Scientist: A phenylalanine sits on a loop of our target, a TfoX/Sxy family protein from Gemmobacter, between a methionine and a pair of glycines.

The target sequence is: MAADPGLLELMRSDMADRQDVREQRMFGGMAFMVSGHMACGLMPRGAFYRVGRARQAEALALDGTAVMNVTRRPMPDFVELAADCMGEDAARLTLLDMALTHIATLPPR

The starting minibinder is: MSPVEAARRAREAVERAIREGRELSPEELLEIVRSFMRKHKEELREIIEMGERGETGDEDVSYVLELLMYLVMFGVLTREEVDRLVA

Modelled complex:
């Protein structure tokens, strides 16, 4: 199932004031690239945010978040926000701020 | 082979490797995917196109699409590399 177009537009709106975001289609979802790094994105089950290992525990305190896993390997840099929780502006925008702050610490690509 | 059948075989290969090993590194997982890409380029291209068209109701197709996204998130694969491999 493809990523929800309404949630995609919500994420676009969250970043509408920025001039440095590039969208990259990703296998039925969308990745939002900043300085050549994937900051966040959307898959059918929800959004993901690259908050970095240092703030992962802080991010997971927000409702609707979970550790991202693939094939039982946790991804410590990323936090998933469930699609049905994306209506919560505070959690979504907090995660976005964490991700953008983390990306700003990385060398540009 | 159909893209759905190819997706099923890809999922099975990955799940078998998980069962046989306690934890796959992203690099090990990538090599399973690369081997699959070389053998089934046309089917994988169709799977990716199905995802871009929103035709992802099949669980095996969705599994493969999500796996590709995760490998990009890990930093061991780029979208450009996938495009070259299925070209």
């Amino acid at each position: 199932m493809a990523a929800d177009p309404g949630l995609l537009e919500l994420m676009r709106s969250d970043m509408a004031d920025r001039q440095d975001v590039r969208e990259q289609r990703m296998f039925g979802g969308m990745a939002f690239m900043v300085s050549g790094h994937m900051a966040c994105g959307l898959m059918p089950r929800g959004a993901f945010y690259r908050v970095g290992r240092a703030r992962q525990a802080e991010a997971l305190a927000l409702d609707g978040t979970a550790v991202m896993n693939v094939t039982r390997r946790p991804m410590p840099d990323f936090v998933e926000l469930a699609a049905d929780c994306m209506g919560e502006d505070a959690a979504r925008l907090t995660l976005l701020d964490m991700a953008l702050t983390h990306i700003a610490t990385l060398p540009p690509r | 082979m159909s893209p759905v059948e190819a997706a099923r075989r890809a999922r099975e290969a990955v799940e078998r490797a998980i069962r046989e090993g306690r934890e796959l590194s992203p690099e090990e997982l990538l090599e399973i995917v690369r081997s699959f890409m070389r053998k089934h380029k046309e089917e994988l291209r169709e799977i990716i196109e199905m995802g871009e068209r929103g035709e992802t109701g099949d669980e095996d197709v969705s599994y493969v699409l999500e796996l590709l996204m995760y490998l990009v998130m890990f930093g061991v694969l780029t979208r450009e590399e996938v495009d070259r491999l299925v070209a």

How does the binder meet that ring?

Colleague: All the structures and binding effects here are predicted by computation, not measured in a laboratory. The ring is target F27, surrounded by binder I48, L65, L68, V72, R79 and V82. Nearby, binder M73 on helix 4 rests against a hydrophobic patch formed by target M38, F48, M68, M75 and F78. Binder helices 1 and 2 and their connecting loop reach target T71 and R73.

Scientist: What does the first trial, E52Y/E80S, do to the binder?

Colleague: Predicted binding is reduced. Binder E52, on helix 3, only grazes target R25 and G28, while E80, on helix 5, hydrogen-bonds to target Q24. Serine may be too short to keep that bond, but the variant has no reliable modelled pose, and neither substitution can be singled out.

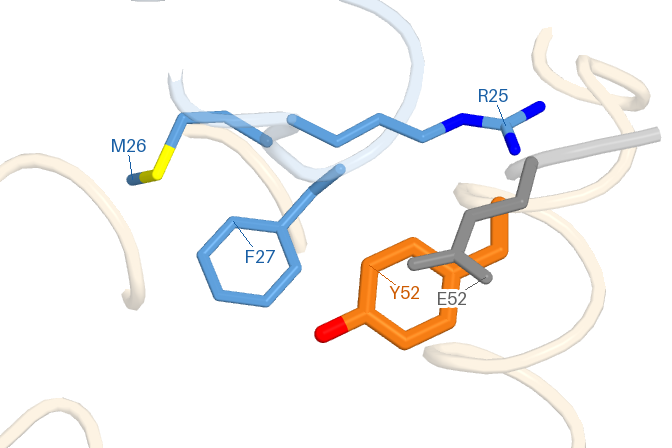
Binder E52Y is shown near target R25, M26 and F27, with the old side chain gray, the new one orange and target residues blue. Throughout, dashed lines are the polar contacts of just the one model drawn; a bond that most other predictions lack is treated as absent in the text.

Scientist: What about I48F/Y70L?

Colleague: This also reduces predicted binding. Binder I48, on helix 3, touches target F27. Binder Y70, on helix 4, lies against target M43, M68 and V70 and hydrogen-bonds to R45. Leucine cannot make that bond, and phenylalanine might crowd the target's ring, though the new contacts are too uncertain to check either idea.

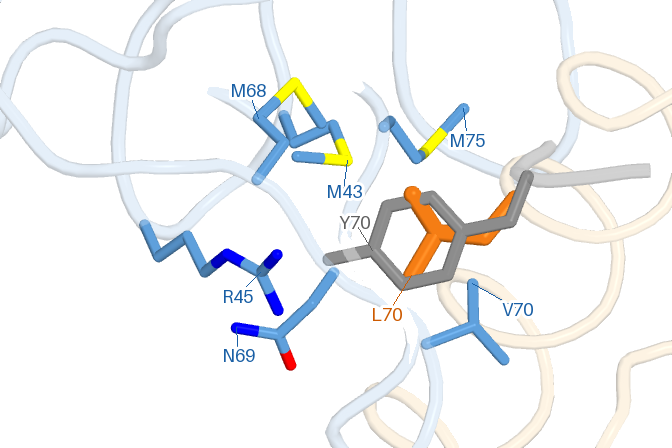
Binder Y70L is shown with target M43, R45, M68 and V70.

Scientist: How does L68F/R79W fare?

Colleague: Predicted binding is greatly reduced. Binder L68 on helix 4 and R79 on helix 5 both flank target F27, and the arginine also touches target M26 and hydrogen-bonds to the R25 backbone. Bulky rings may not fit such close quarters, but there is no dependable pose to show it.

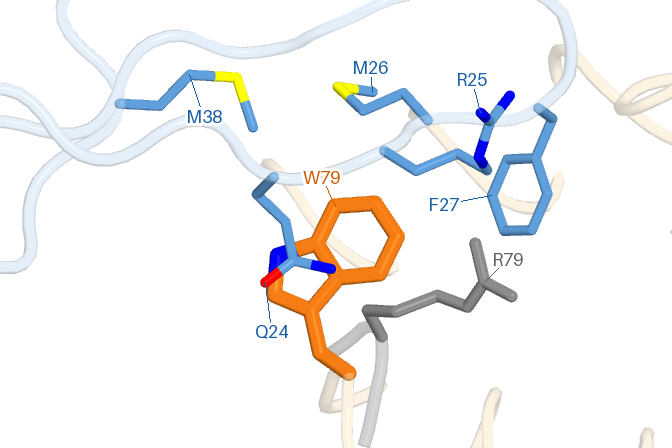
Binder R79W is shown beside target Q24, R25, M26 and F27.

Scientist: And G57I/L65V?

Colleague: Predicted binding is essentially unchanged, so the starting design remains the current lead. Binder loop position 57 makes no lasting target contact with either residue. On helix 4, L65 rests on target F27, whereas the shorter valine hardly reaches it. That part of the enclosure seems to tolerate some loosening.

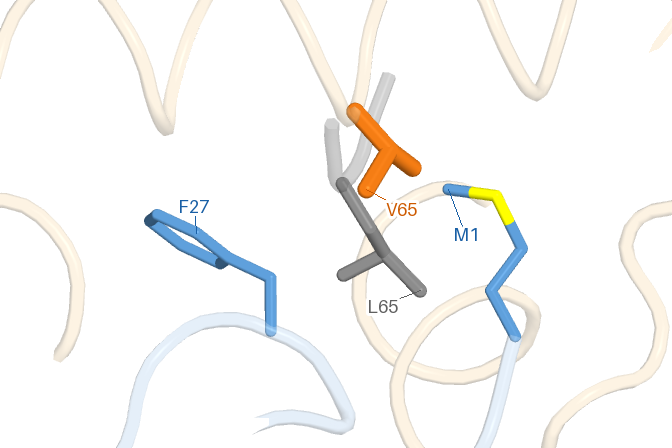
Binder L65V is shown with target M1 and F27.

Scientist: What happens with E23D/E52M?

Colleague: There is a large reduction in predicted binding. Binder loop residue E23 forms a salt bridge with target R73, and aspartate keeps the charge with less reach. Methionine at binder position 52 removes a negative charge near target R25. Either could matter, but the variant cannot be placed with confidence.

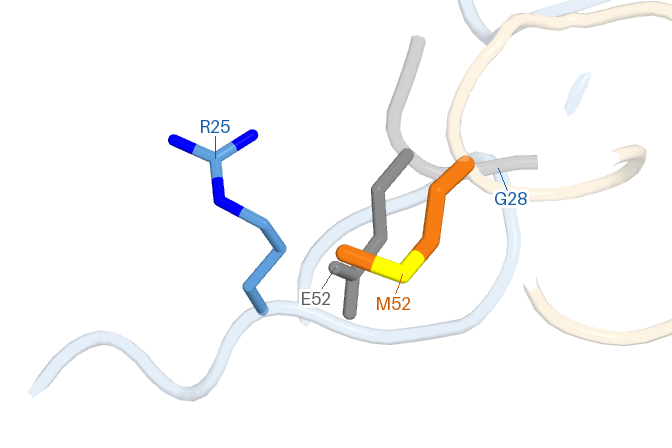
Binder E52M is shown near target R25 and G28.

Scientist: How about E52H/Y70M?

Colleague: Again, predicted binding is sharply reduced. The binder gives up the acid near target R25, along with the tyrosine that packs on target M43, M68 and V70 and bonds to R45. Those losses are plausible causes, although no trustworthy pose shows what the replacements do.

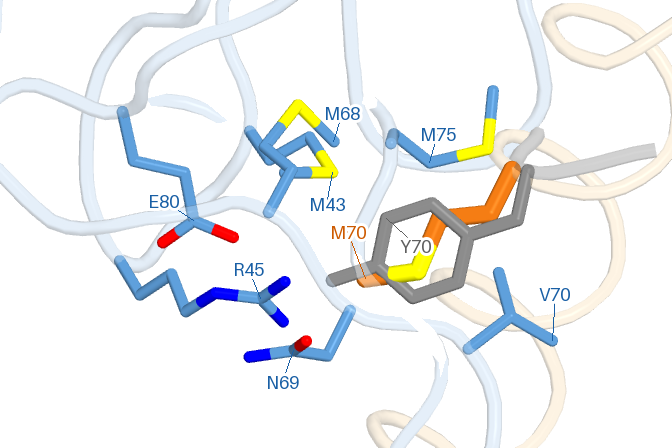
Binder Y70M is shown among target M43, R45, M68 and V70.

Scientist: What comes of M69T/F74E?

Colleague: Predicted binding is greatly improved, and this becomes the current lead. Both positions lie on binder helix 4. M69 contacts target M26, M43 and F48, while the smaller threonine touches target V70. Binder F74 contacts target V70, R73 and M75, while glutamate keeps only M75. Elsewhere, binder E66 trades its salt bridge with target R45 for a hydrogen bond to the target T71 backbone. Less bulk may let the helix settle better, and an acid may suit the arginine-bearing loop nearby. The contacts alone do not explain so large a gain, and the credit belongs to the pair.

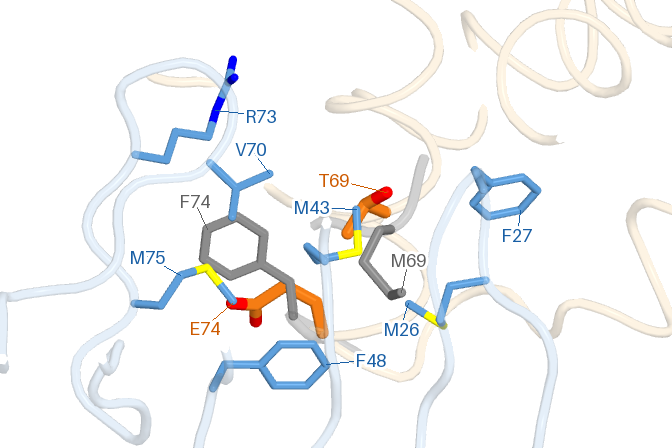
Binder M69T/F74E is shown with target M26, M43, F48, V70, R73 and M75.

Scientist: On that background, what does E52K/E80K do?

Colleague: It strongly reduces predicted binding. In the current lead, binder E52 shares a backbone hydrogen bond with target A2, and binder E80 forms a salt bridge with target R22. Neither lysine holds a steady contact. Reversing both charges probably suits this arginine-rich surface poorly.

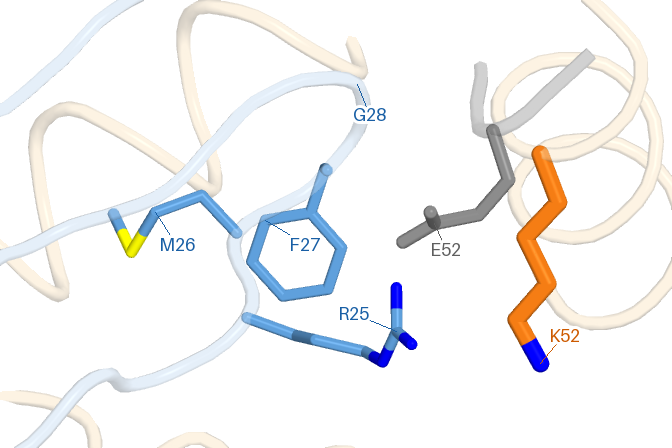
Binder E52K is shown near target R25, M26, F27 and G28.

Scientist: What is the result of I18E/E52D?

Colleague: Predicted binding is about unchanged, and neither substitution is kept. On binder helix 1, position 18 goes from brushing target R73 to forming a salt bridge with it. Binder D52 pairs with target R25 in place of the backbone bond to A2. However, the bridges from binder E23 to target R73 and binder E80 to target R22 disappear, so gains and losses may cancel.

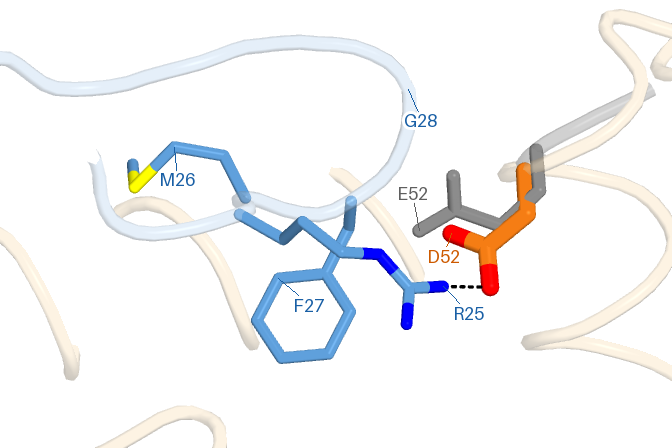
Binder E52D is shown beside target R25, M26, F27 and G28.

Scientist: And the trial with G54T/M73I?

Colleague: Here predicted binding is reduced. Binder loop position 54 only skims target A2 as either glycine or threonine. Isoleucine at binder position 73 touches the same hydrophobic patch as methionine, so those contacts offer little explanation. Its branched shape may seat the helix differently, since binder V72 loses target M26 and binder E66 returns from target T71 to R45.

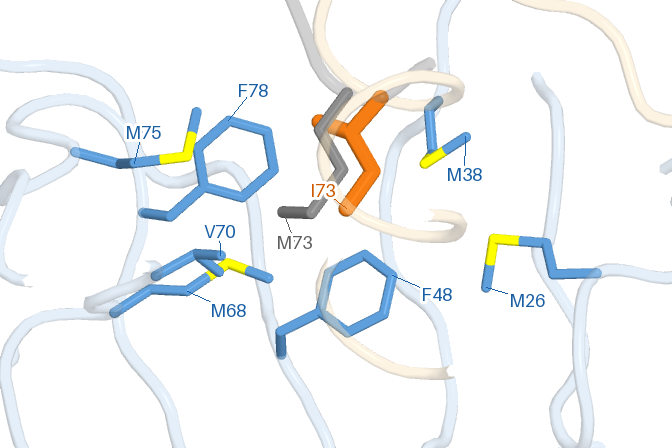
Binder M73I is shown against target M38, F48, M68, M75 and F78.

Scientist: What about M73I/E74M?

Colleague: That pair reduces predicted binding too. Binder I73 loses target M68, while methionine at binder position 74 touches target M75 as glutamate does, but without the charge. Both trials containing M73I suggest that the patch prefers a flexible methionine, though neither tests it alone.

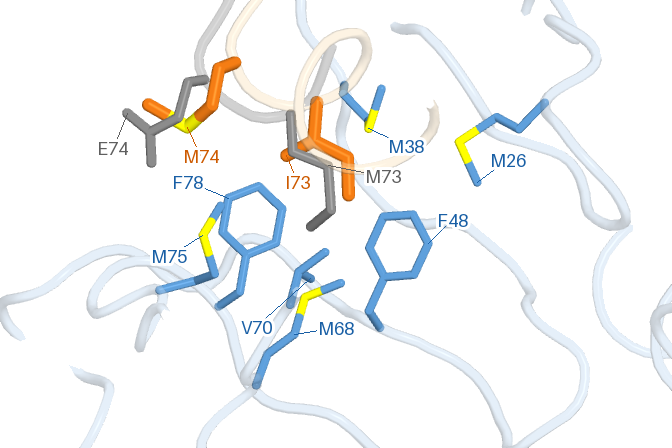
Binder M73I/E74M is shown with target M38, F48, M68, M75 and F78.

Scientist: How does E52D/G54L turn out?

Colleague: Predicted binding is improved, and both substitutions join M69T/F74E in the current lead. Where binder G54 scarcely reaches target A2, leucine lies against target D4, P5 and G28. Binder D52 lacks the backbone bond to target A2 and only brushes R25 and M26. The binder also shifts, bringing its I18 against target T71 and R72 and its L29 against T71, while its E66 loses the bond to that threonine's backbone. Added nonpolar packing from leucine is a plausible cause, but G54L is never tested on its own.

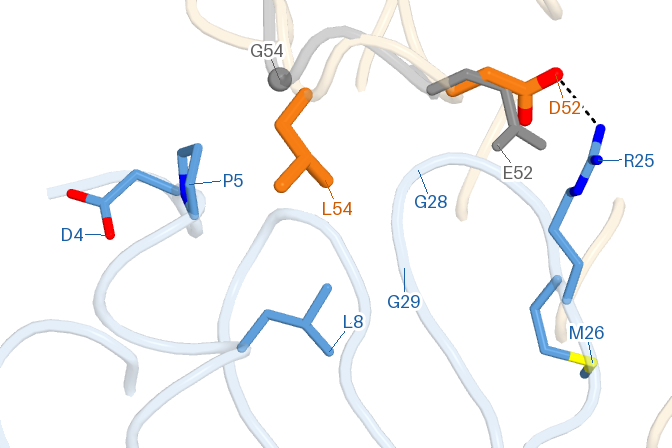
Binder E52D/G54L is shown near target D4, P5, R25, M26 and G28, with the old binder laid onto the new pose.

Scientist: From there, what does I48V/R79Y give?

Colleague: Greatly reduced predicted binding. Valine at binder position 48 still touches target F27. Tyrosine at binder position 79 contacts target Q24, M26 and F27, but lacks the hydrogen bond that arginine now makes to the target M26 backbone. That bond may outweigh the arginine's unfavorable closeness to target R25. The pose also moves, separating binder I18 and L29 from target T71.

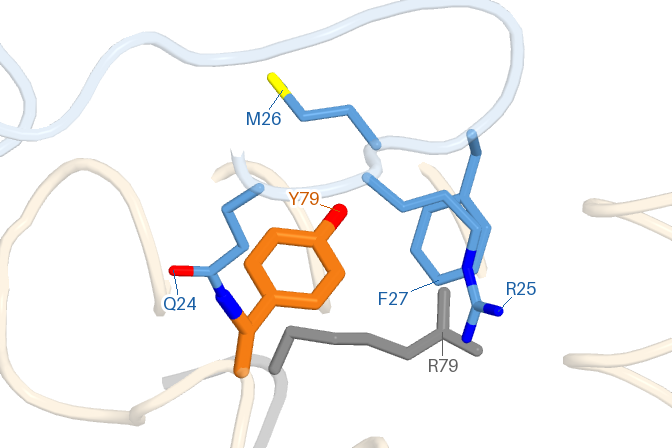
Binder R79Y is shown with target Q24, R25, M26 and F27, with the old binder overlaid on the new pose.

Scientist: What happens with L67I/V72Q?

Colleague: Predicted binding is sharply reduced, despite new contacts from helix 4. Binder position 67 goes from grazing target V70 and T71 to resting on T71. Glutamine at binder position 72 keeps valine's contacts with target M26 and F27, adds M38, and hydrogen-bonds to target Q24 and the R25 backbone. Burying a polar amide may cost more than those bonds repay, and the shifted binder loses its I18 and L29 packing.

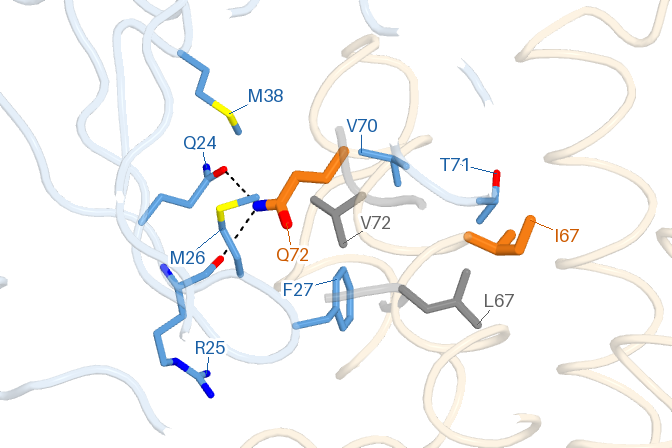
Binder L67I/V72Q is shown with target Q24, R25, M26, F27, M38 and T71.

Scientist: And R9A/V72Q?

Colleague: Predicted binding is reduced. Binder position 9, on helix 1, has no stable target contact before or after. Binder Q72 again bonds to target Q24 and the R25 backbone, and binder I18 and L29 again leave target T71. The repetition points toward glutamine as a liability, although R9A could act indirectly.

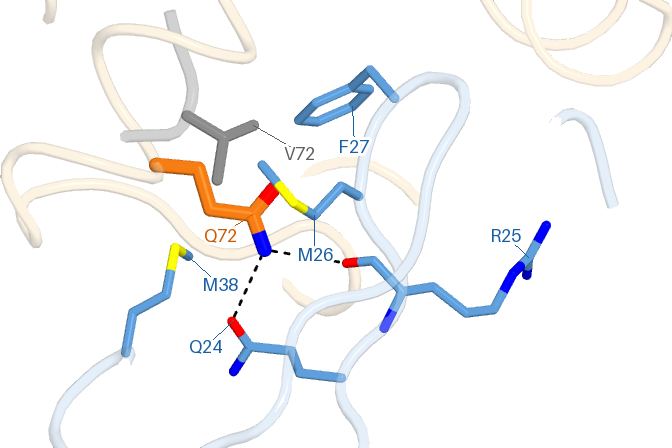
Binder V72Q is shown beside target Q24, R25, M26, F27 and M38.

Scientist: What is the effect of Y70K/E74Q?

Colleague: It reduces predicted binding. Lysine at binder position 70 keeps tyrosine's contacts with target V70 and M75, while binder Q74 loses glutamate's light touch on M75. Together they make the binder more positive near target R72 and R73, which may be unfavorable. In the shifted pose, binder E15 gains a salt bridge with target R73, but binder R11 approaches target R72, and the binder's I18 and L29 packing is lost.

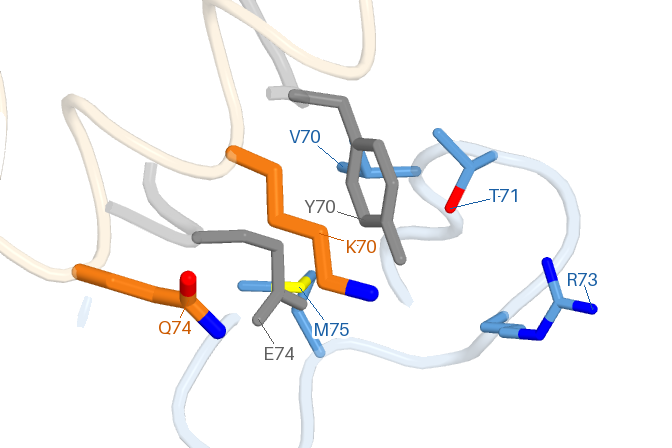
Binder Y70K/E74Q is shown near target V70, T71, R73 and M75.

Scientist: How does L67I/R79Y fare?

Colleague: Predicted binding is strongly reduced. Binder I67 gains packing on target T71, and binder Y79 still touches target R25 and F27, but the bond to the M26 backbone is gone. Binder I18 and L29 again lose their contacts as the pose moves. Every trial with an aromatic residue at binder position 79 fares much worse, which suggests that arginine matters, though another substitution always accompanies it.

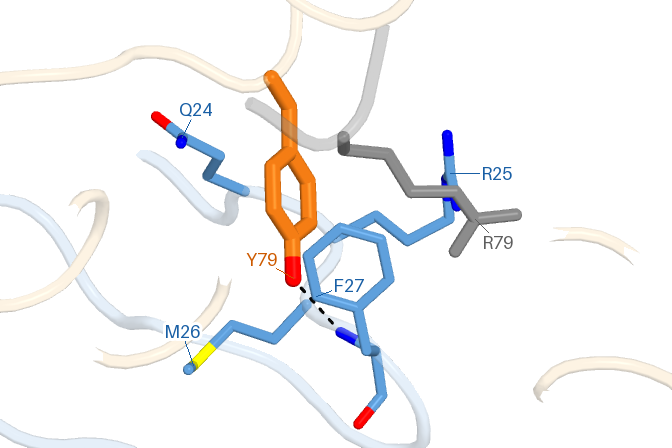
Binder R79Y is shown against target Q24, R25, M26 and F27.

Scientist: Which design comes out best overall?

Colleague: The one carrying E52D/G54L/M69T/F74E. Its predicted binding is greatly improved over the start, and its interface is modelled with confidence.

Its sequence is: MSPVEAARRAREAVERAIREGRELSPEELLEIVRSFMRKHKEELREIIEMGDRLETGDEDVSYVLELLTYLVMEGVLTREEVDRLVA

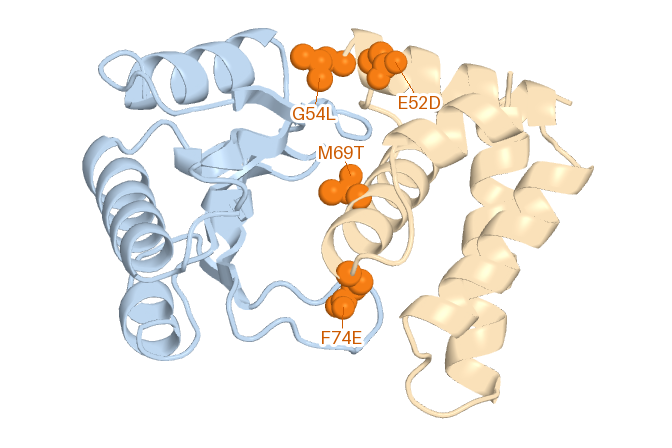
The whole final complex is shown with the target pale blue, the binder pale orange and the side chains of E52D/G54L/M69T/F74E as orange spheres.

Scientist: So what does this target want from a binder?

Colleague: The predictions favor an aliphatic enclosure for target F27, built from binder I48, L65, L68, V72 and V82. At its edge, binder T69 and R79 hydrogen-bond to the target backbone at F27 and M26, respectively. A flexible methionine at binder position 73 covers the neighboring hydrophobic patch, with binder Y70 against target V70 and M75.

Around that core, they favor binder T69 together with E74, and D52 together with L54, whose side chain reaches target D4, P5 and G28. Binder I18 and L29 supply nonpolar packing on target T71, while the acids at binder positions 23 and 66 pair with target R73 and R45, respectively.

Because the substitutions come in pairs, the warnings are inferences: avoid aromatic residues at binder position 79, glutamine at 72, isoleucine at 73, replacing the tyrosine at 70, and added positive charge facing the target's arginines. A new local contact is not enough to improve predicted binding, especially when the binder loses packing elsewhere.